Tuning an antibody against a thioredoxin-like protein

The target was a thioredoxin-like fold domain-containing protein from Anaerobacillus, possibly just one domain of it. Its site spanned a short helix, neighboring strands and loops.

Target sequence: MQIKLLVTTCINCKIFEKRLLEAIETKGIYANIERIDYLPDVLKFGVVYTPALVVNGQVVSSGKLLSTEDICRLIH

Starting antibody Fv: VH: EVKLEESGGGLVQPGRSMKLSCVASGFDSSSAVINWVRQSPEKGLEWIAQIRKKSFNYETYYSDSVKGRFTISRDDSKSSVYLQMKNLRSEDMGIYYCTWYYSLTYNWGQGTSVTVSS VL: DVVMTQTPLSLPVSLGDQASISCRSSQSLLTPLQLQYLHWYLQKPGQSPKLLIHRASNRASGVPDRFSGSGSGTDFTLKISRVEAEDLGVYFCSQDSSGSLTFGGGTKLELK

A model of the two together, with the target as the first chain:
Amino acid sequence: MQIKLLVTTCINCKIFEKRLLEAIETKGIYANIERIDYLPDVLKFGVVYTPALVVNGQVVSSGKLLSTEDICRLIH
Amino acid sequence: EVKLEESGGGLVQPGRSMKLSCVASGFDSSSAVINWVRQSPEKGLEWIAQIRKKSFNYETYYSDSVKGRFTISRDDSKSSVYLQMKNLRSEDMGIYYCTWYYSLTYNWGQGTSVTVSS
Amino acid sequence: DVVMTQTPLSLPVSLGDQASISCRSSQSLLTPLQLQYLHWYLQKPGQSPKLLIHRASNRASGVPDRFSGSGSGTDFTLKISRVEAEDLGVYFCSQDSSGSLTFGGGTKLELK
């Protein structure tokens, strides 16, 4: 499973990153996680808001501060 | 502590080649976007080349002034970036900096001097 | 490529003065994320450039609050509320976009 977390300097981005790590640990899944914070690269995904979650090349969430439980549902 | 150290500069005759190196320590350098930037009295700070990280296929970008003559490459196992400069000209003279974008910030080395003298 | 134009080229000041440096881009730096990758650097004699402000208005670690950045689109400003001797040197703005990074020509902050 390939996971990309698209972030900027936003406070919600830091919170989301922590929750993502918690969700992966809770599910016990193997995931290759990459943090993307170089704005030209973030923009390549076509998102308007961060934090954004990309799972296997598909943007599954953008601009929402999801709970750990909601993240668990998206990374299945 | 983040440390960046350029090397390989010096005196070179026009038409000759030179290879610059930059070594990083104190952070996850393999996750960085890396640039070479040169500085001269005539042109000030001038971007030269960029290389992306492995997940972006090490894609490279060059300024028009060096395209076809210079090659940027990286070796993540050595935390290093290189600039191979071929067919050097007097306008290539200056101080060359490596810059590393990592964790929302830019880090600059101290620079290595390139003098092109006939 | 995006051309960055700085004014003034030289800014003579007395210590304690307020200083203001302008940077203009040839194209808008606005992005869909409402972030602008406009950065400010200070280069002291014999040193490499040091980052002061990133993304138009964010101070880098250890940068005093007398430095502030503002602006949007094509027009950006760096202000120093009270110039100190350690602030003297050459200031550069820069922008980055996919595949390129361009710099302003510099502004020398110097004593009258």
């Amino acid at each position: 499973m390939q996971i990309k977390l698209l972030v900027t300097t936003c406070i919600n981005c830091k919170i989301f990153e922590k929750r993502l790590l918690e969700a992966i640990e809770t599910k016990g899944i193997y995931a290759n996680i990459e943090r993307i914070d170089y704005l030209p690269d973030v923009l390549k995904f076509g998102v308007v808001y961060t934090p954004a979650l990309v799972v296997n090349g598909q943007v599954v969430s953008s601009g929402k501060l999801l709970s750990t439980e909601d993240i668990c549902r998206l990374i299945h | 502590e983040v440390k960046l150290e350029e090397s390989g500069g010096g005196l070179v005759q026009p038409g000759r080649s030179m290879k610059l190196s930059c070594v990083a320590s104190g952070f996850d350098s393999s996750s960085a976007v890396i640039n070479w930037v040169r500085q001269s009295p005539e042109k000030g700070l001038e971007w030269i080349a960029q290389i992306r990280k492995k997940s972006f296929n090490y894609e490279t970008y060059y300024s028009d002034s060096v395209k076809g003559r210079f090659t940027i490459s990286r070796d993540d196992s050595k935390s290093s970036v290189y600039l191979q400069m071929k067919n050097l000209r007097s306008e290539d003279m200056g101080i060359y900096y490596c810059t590393w974008y990592y964790s929302l910030t830019y880090n600059w080395g101290q620079g290595t001097s390139v003098t092109v003298s006939s | 490529d995006v051309v960055m134009t700085q004014t003034p080229l030289s800014l003579p000041v007395s210590l304690g003065d307020q200083a203001s440096i302008s940077c203009r881009s040839s194209q808008s730096l606005l992005t869909p994320l409402q972030l602008q990758y406009l950065h400010w650097y200070l280069q002291k004699p014999g040193q490499s450039p040091k980052l002061l402000i990133h993304r138009a208005s964010n101070r880098a670690s250890g940068v005093p609050d007398r430095f502030s950045g503002s602006g949007s689109g094509t027009d950006f400003t760096l202000k120093i509320s009270r110039v100190e001797a350690e602030d003297l040197g050459v200031y550069f703005c820069s922008q980055d976009s996919s595949g390129s990074l361009t710099f302003g020509g510099g502004t020398k902050l110097e004593l009258k």

Numbering is sequential along each chain. Antibody residues are marked VH or VL, and unmarked residues belong to the target. All structures and outcomes here were computed, and none was tested experimentally.

At the start, VH faced Tyr38 and the charged Glu34, Asp37, Asp41 and Lys44, while CDR-L1 covered a hydrophobic patch around Leu39 and Leu43. A script chose the mutations, making each variant from the running best.

Together, VH p.Ser103Asn, VL p.Pro32Phe and VL p.Leu33Asp were expected to leave affinity about intact. VL position 33 gave up the hydrophobic patch for a hydrogen bond to Thr8, but VL Phe32 spread over much of that patch, perhaps compensating. VH Asn103 gained a hydrogen bond to Arg35. The starting design stayed.

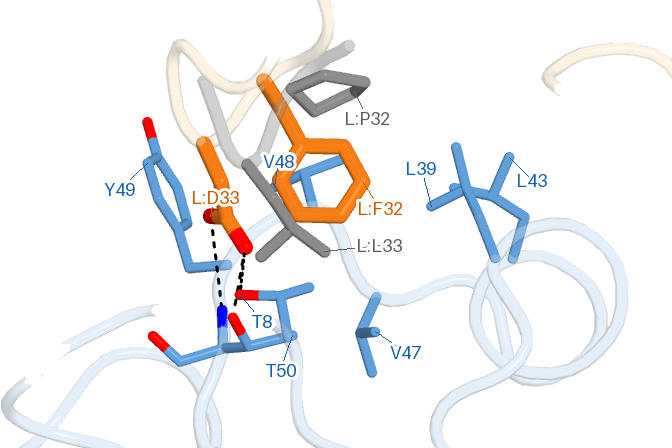
VL p.Leu33Asp and p.Pro32Phe near Thr8, Leu39 and Leu43, with the old binder laid onto the new pose (old side chains gray, new orange, target residues blue). Dashes in these pictures mark polar contacts in a single prediction; a bond that most other predictions lack is treated as absent in the text.

Checked in silico, VH p.Lys53Asp with VL p.Pro32Leu looked like a major downgrade. No reliable pose emerged. VH Lys53, in CDR-H2, had formed a salt bridge with Glu34, which an aspartate would probably repel.

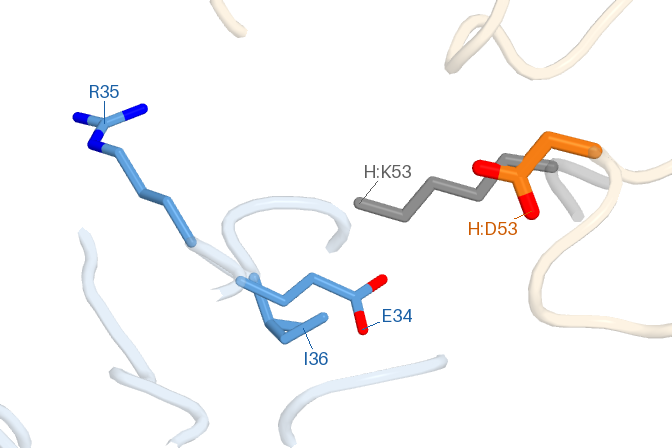
VH p.Lys53Asp beside Glu34, Arg35 and Ile36.

In the VL p.Thr31Leu variant, predicted recognition was poorer than in the running best. The threonine had rested against Leu39 and Leu43, whereas leucine only grazed Leu39, suggesting that greasiness could not replace fit.

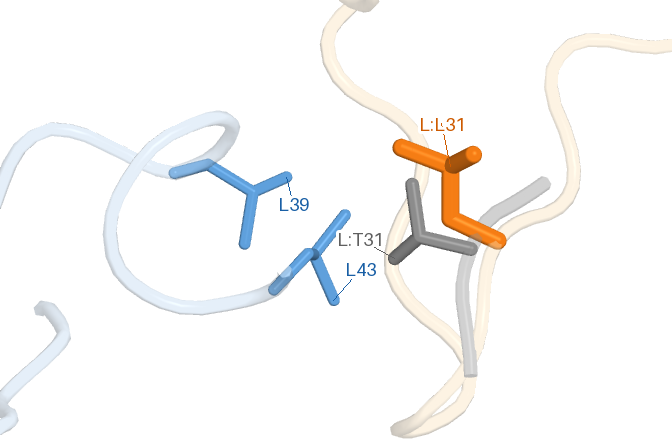
VL p.Thr31Leu beside Leu39 and Leu43.

With VH p.Ser55Thr and VH p.Leu104Tyr, modelled binding was weaker. VH Thr55 kept the hydrogen bond to Glu34. In CDR-H3, VH Tyr104 hydrogen-bonded to the Thr8 backbone but lacked leucine's Thr9 packing and backbone bond to Asp37, possibly a poor trade.

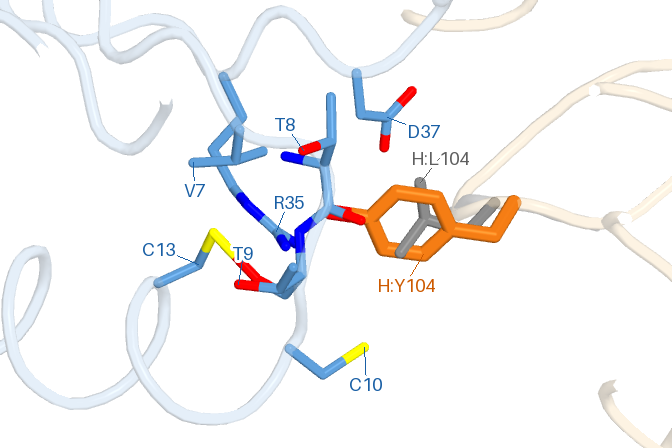
VH p.Leu104Tyr near Thr8, Thr9 and Asp37.

The VH p.Tyr106Met and VL p.Leu33Ser variant was predicted to be sharply affinity-lowering. It could not be placed with confidence. VH Tyr106 had only brushed Tyr38, so the likelier cause was a small, polar serine leaving the hydrophobic patch uncovered.

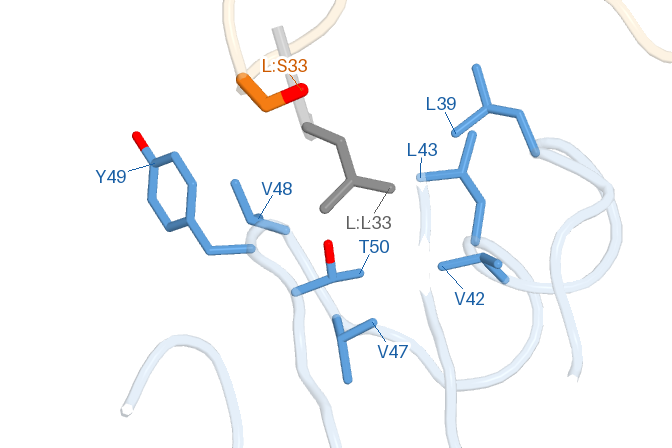
VL p.Leu33Ser near Leu39, Val42, Leu43 and Tyr49.

VH p.Lys53Thr with VL p.Leu35Phe was expected to lower affinity greatly. The pose was again uncertain. Threonine could not supply the salt bridge to Glu34, and phenylalanine may have crowded Thr8, which VL Leu35 had touched.

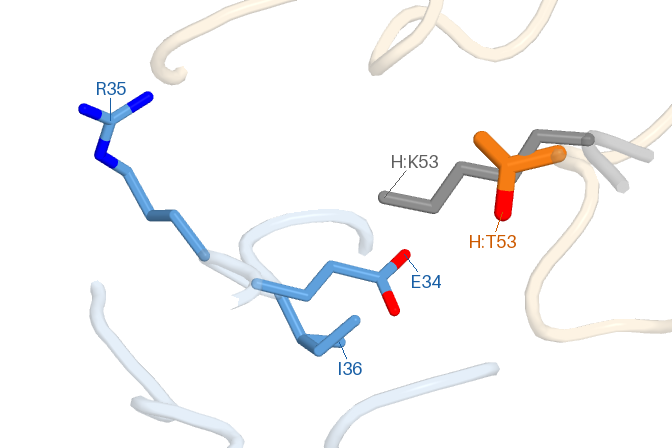
VH p.Lys53Thr beside Glu34, Arg35 and Ile36.

VL p.Leu33Trp looked like a downgrade in silico. Tryptophan covered most of leucine's patch and added hydrogen bonds to Thr50 and the Val48 backbone. However, VL Pro32 lost Leu43 and VL Leu35 lost Thr8, so the bulky ring may have displaced its neighbors.

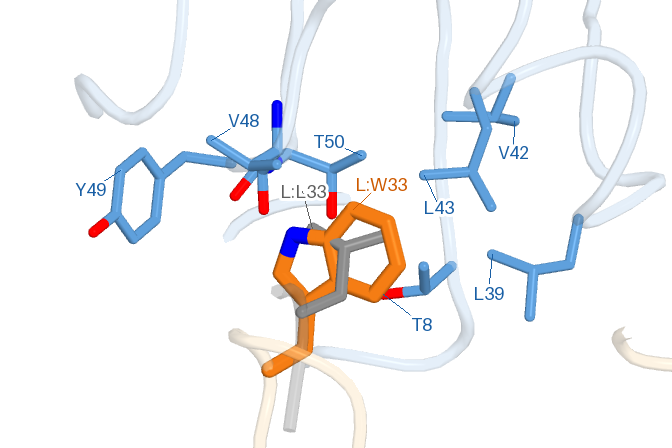
VL p.Leu33Trp near Leu39, Val48 and Thr50, with the old binder laid onto the new pose.

With VH p.Leu104Tyr, VH p.Thr105Asn and VL p.Asp96Glu, predicted recognition improved, making this the running best. In CDR-L3, VL Glu96 packed against and hydrogen-bonded to Tyr38, which the shorter aspartate had hardly reached. VH Tyr104 lay against Thr9 and Asp37, while VH Asn105 made no lasting contact. Elsewhere, VH Tyr61 gained a hydrogen bond to Lys44, and VH Tyr101 one to Asp37. The glutamate's reach plausibly helped, but no mutation was isolated.

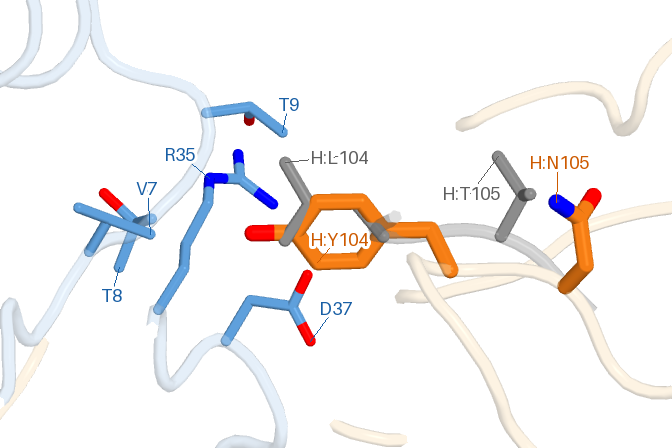
VH p.Leu104Tyr and p.Thr105Asn near Thr8, Thr9 and Asp37.

With VH p.Val33Arg, VH p.Lys53Met and VL p.Arg55Thr, modelled binding was far weaker. No dependable pose was found. The original residues had packed against Tyr38, paired with Glu34 and hydrogen-bonded to Thr9, respectively. Every replacement of VH Lys53 had fared this way, hinting that its charge mattered, though other mutations always came along.

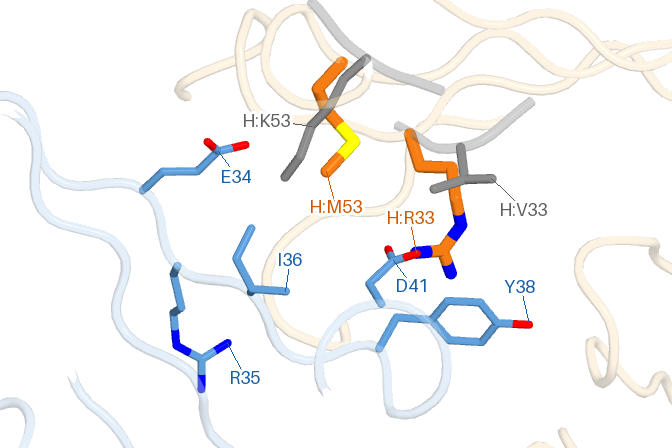
VH p.Val33Arg and p.Lys53Met near Glu34 and Tyr38.

The combination of VH p.Ser55Ile, VL p.Pro32Val and VL p.Leu35Asn was predicted to be strongly affinity-lowering. Lacking a hydroxyl, VH Ile55 lost the hydrogen bond to Glu34. VL Val32 only skimmed Leu43 and Val48, where proline had nestled, and polar VL Asn35 let go of Leu39.

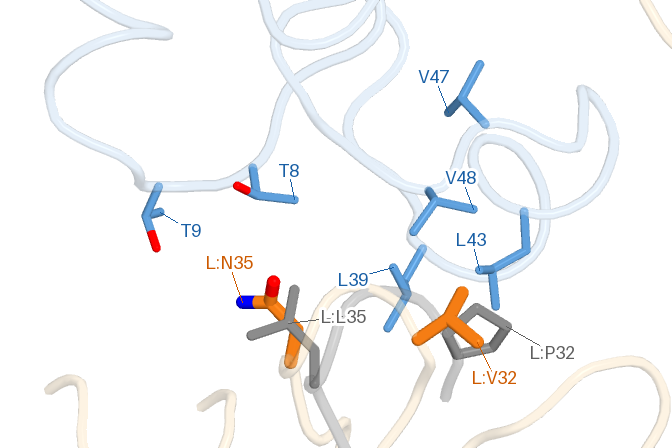
VL p.Leu35Asn and p.Pro32Val near Thr8, Leu39 and Leu43.

VH p.Tyr106Phe was expected to lower affinity. Removing the hydroxyl ended only a faint touch on Tyr38, so the contacts did little to explain the result.

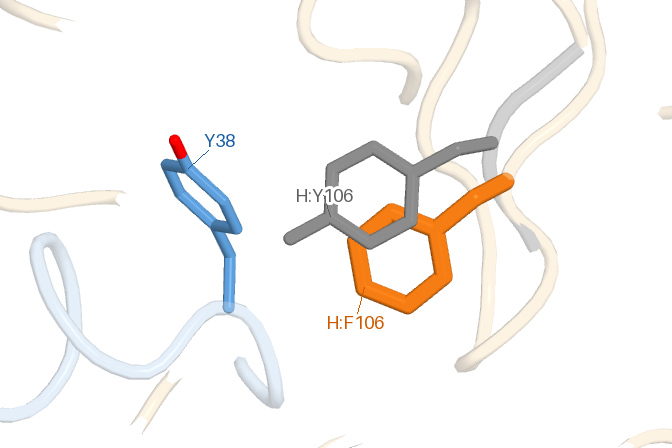
VH p.Tyr106Phe near Tyr38.

In silico, VL p.Tyr37Leu looked like an upgrade, and it was carried forward. Leucine gave up tyrosine's hydrogen bonds to the Asp37 and Leu39 backbone but still packed against Leu39 and Pro40, while VH Tyr104 gained packing with Thr8. A smaller aliphatic side chain may have suited the nonpolar start of the helix better.

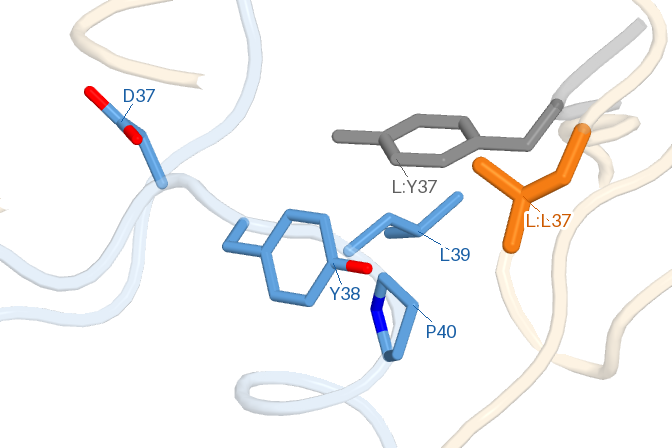
VL p.Tyr37Leu beside Asp37, Leu39 and Pro40.

In the VH p.Arg52Ser and VH p.Phe56Ile variant, predicted recognition was poorer. Serine removed the salt bridge to Asp41, a loss apparently not offset by taking a positive charge away from nearby Lys44. VH Ile56 touched Phe45 but left Ile36, which phenylalanine had covered.

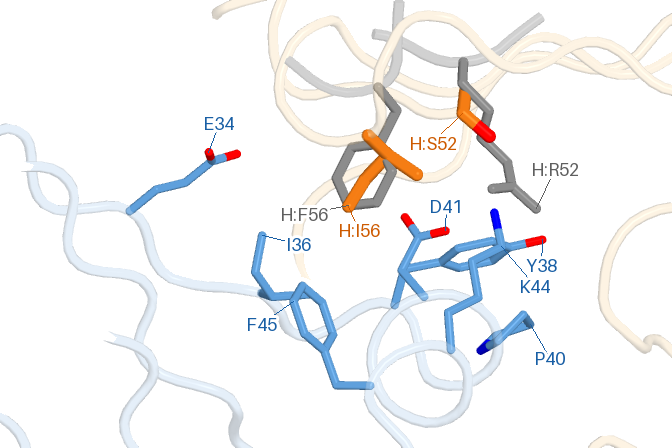
VH p.Phe56Ile and p.Arg52Ser near Ile36, Asp41 and Lys44.

With VL p.Gln36Asn and VL p.Ser98Asp, modelled binding was stronger, and both joined the running best. Where serine had scarcely met Lys44, VL Asp98 formed a salt bridge with it. That was the probable source of the gain, since VL position 36 had no stable target contact before or after.

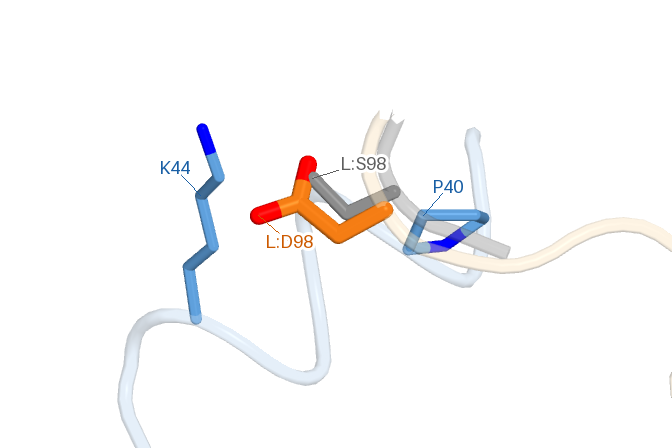
VL p.Ser98Asp beside Pro40 and Lys44.

The VH p.Tyr104Asp, VL p.Thr31Lys and VL p.Leu37Ile variant was predicted to be severely affinity-lowering. VH Asp104 hydrogen-bonded to Thr9 but lost tyrosine's packing and sat close to Asp37, probably repelling it. VL Lys31 still touched Leu43, VL Ile37 lost Pro40, and VL Leu33 slipped off Leu39 and Val42.

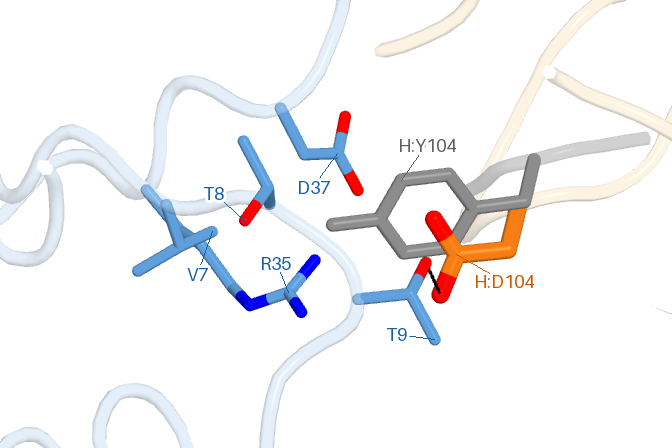
VH p.Tyr104Asp near Thr8, Thr9 and Asp37.

VL p.Leu35Pro with VL p.Asp98Asn was expected to reduce affinity. Proline kept Leu39 but lost Thr8. Neutral VL Asn98 could not keep the salt bridge to Lys44, consistent with the charge being useful there.

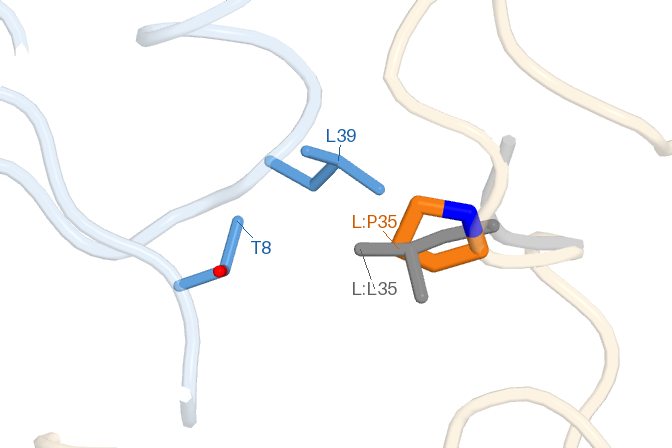
VL p.Leu35Pro beside Thr8 and Leu39.

Checked in silico, VH p.Arg52Phe with VH p.Tyr104Ser looked like a steep downgrade. Phenylalanine still packed against Tyr38 but offered no charge to pair with Asp41. The small serine lost tyrosine's hold on Thr8 and barely reached Thr9 and Asp37.

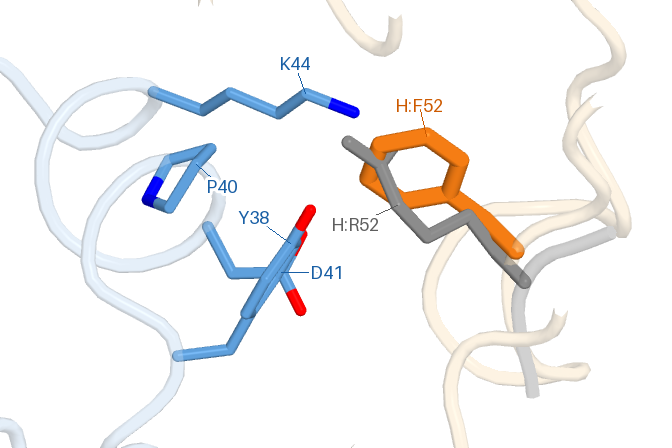
VH p.Arg52Phe near Tyr38, Asp41 and Lys44.

With VH p.Val33Thr, VH p.Phe56Tyr and VH p.Tyr104Ser, predicted recognition was poorer. VH Thr33 retained Tyr38, and VH Tyr56 retained Ile36 and Asp41, leaving the lost packing at VH position 104 as the main suspect. As in the previous variant, hydrogen bonds from VH Tyr61, VH Tyr101 and VL Arg55 to Lys44, Asp37 and Thr9 disappeared. The milder decline here may reflect keeping VH Arg52.

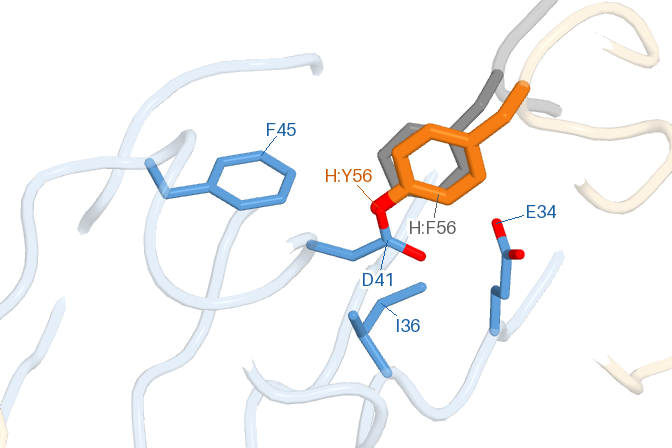
VH p.Phe56Tyr near Ile36 and Asp41.

The best design overall carried VH p.Leu104Tyr and p.Thr105Asn, plus VL p.Gln36Asn, p.Tyr37Leu, p.Asp96Glu and p.Ser98Asp. It was predicted to bind far better than the start, with a confidently modelled interface.

Final antibody Fv: VH: EVKLEESGGGLVQPGRSMKLSCVASGFDSSSAVINWVRQSPEKGLEWIAQIRKKSFNYETYYSDSVKGRFTISRDDSKSSVYLQMKNLRSEDMGIYYCTWYYSYNYNWGQGTSVTVSS VL: DVVMTQTPLSLPVSLGDQASISCRSSQSLLTPLQLNLLHWYLQKPGQSPKLLIHRASNRASGVPDRFSGSGSGTDFTLKISRVEAEDLGVYFCSQESDGSLTFGGGTKLELK

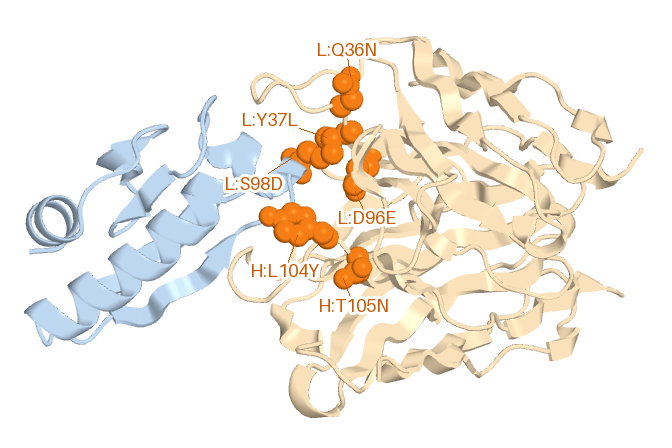
The whole final complex, with the target pale blue, the binder pale orange and side chains that differ from the start as orange spheres.

The predictions favored matching this target's charges: VH Lys53 and a hydroxyl at VH 55 for Glu34, VH Arg52 for Asp41, and acidic VH Glu59 and VL Asp98 for Lys44. Around Tyr38 they favored VH Val33 and VH Tyr101 for packing, with VH Gln50 and VL Glu96 for hydrogen bonds. A large, uncharged side chain at VH 104 suited Thr8, Thr9 and Asp37, and an aromatic ring at VH 56 covered Ile36. The hydrophobic patch was best served by leucines at VL 33, 35 and 37, alongside compact VL Thr31 and VL Pro32.

The models argued against acids facing Glu34 or Asp37, against shrinking VH 104, and against uncovering the hydrophobic patch, although these lessons came from combined mutations. Single mutations gave clearer warnings: avoid leucine at VL 31, tryptophan at VL 33 and losing the hydroxyl of VH Tyr106.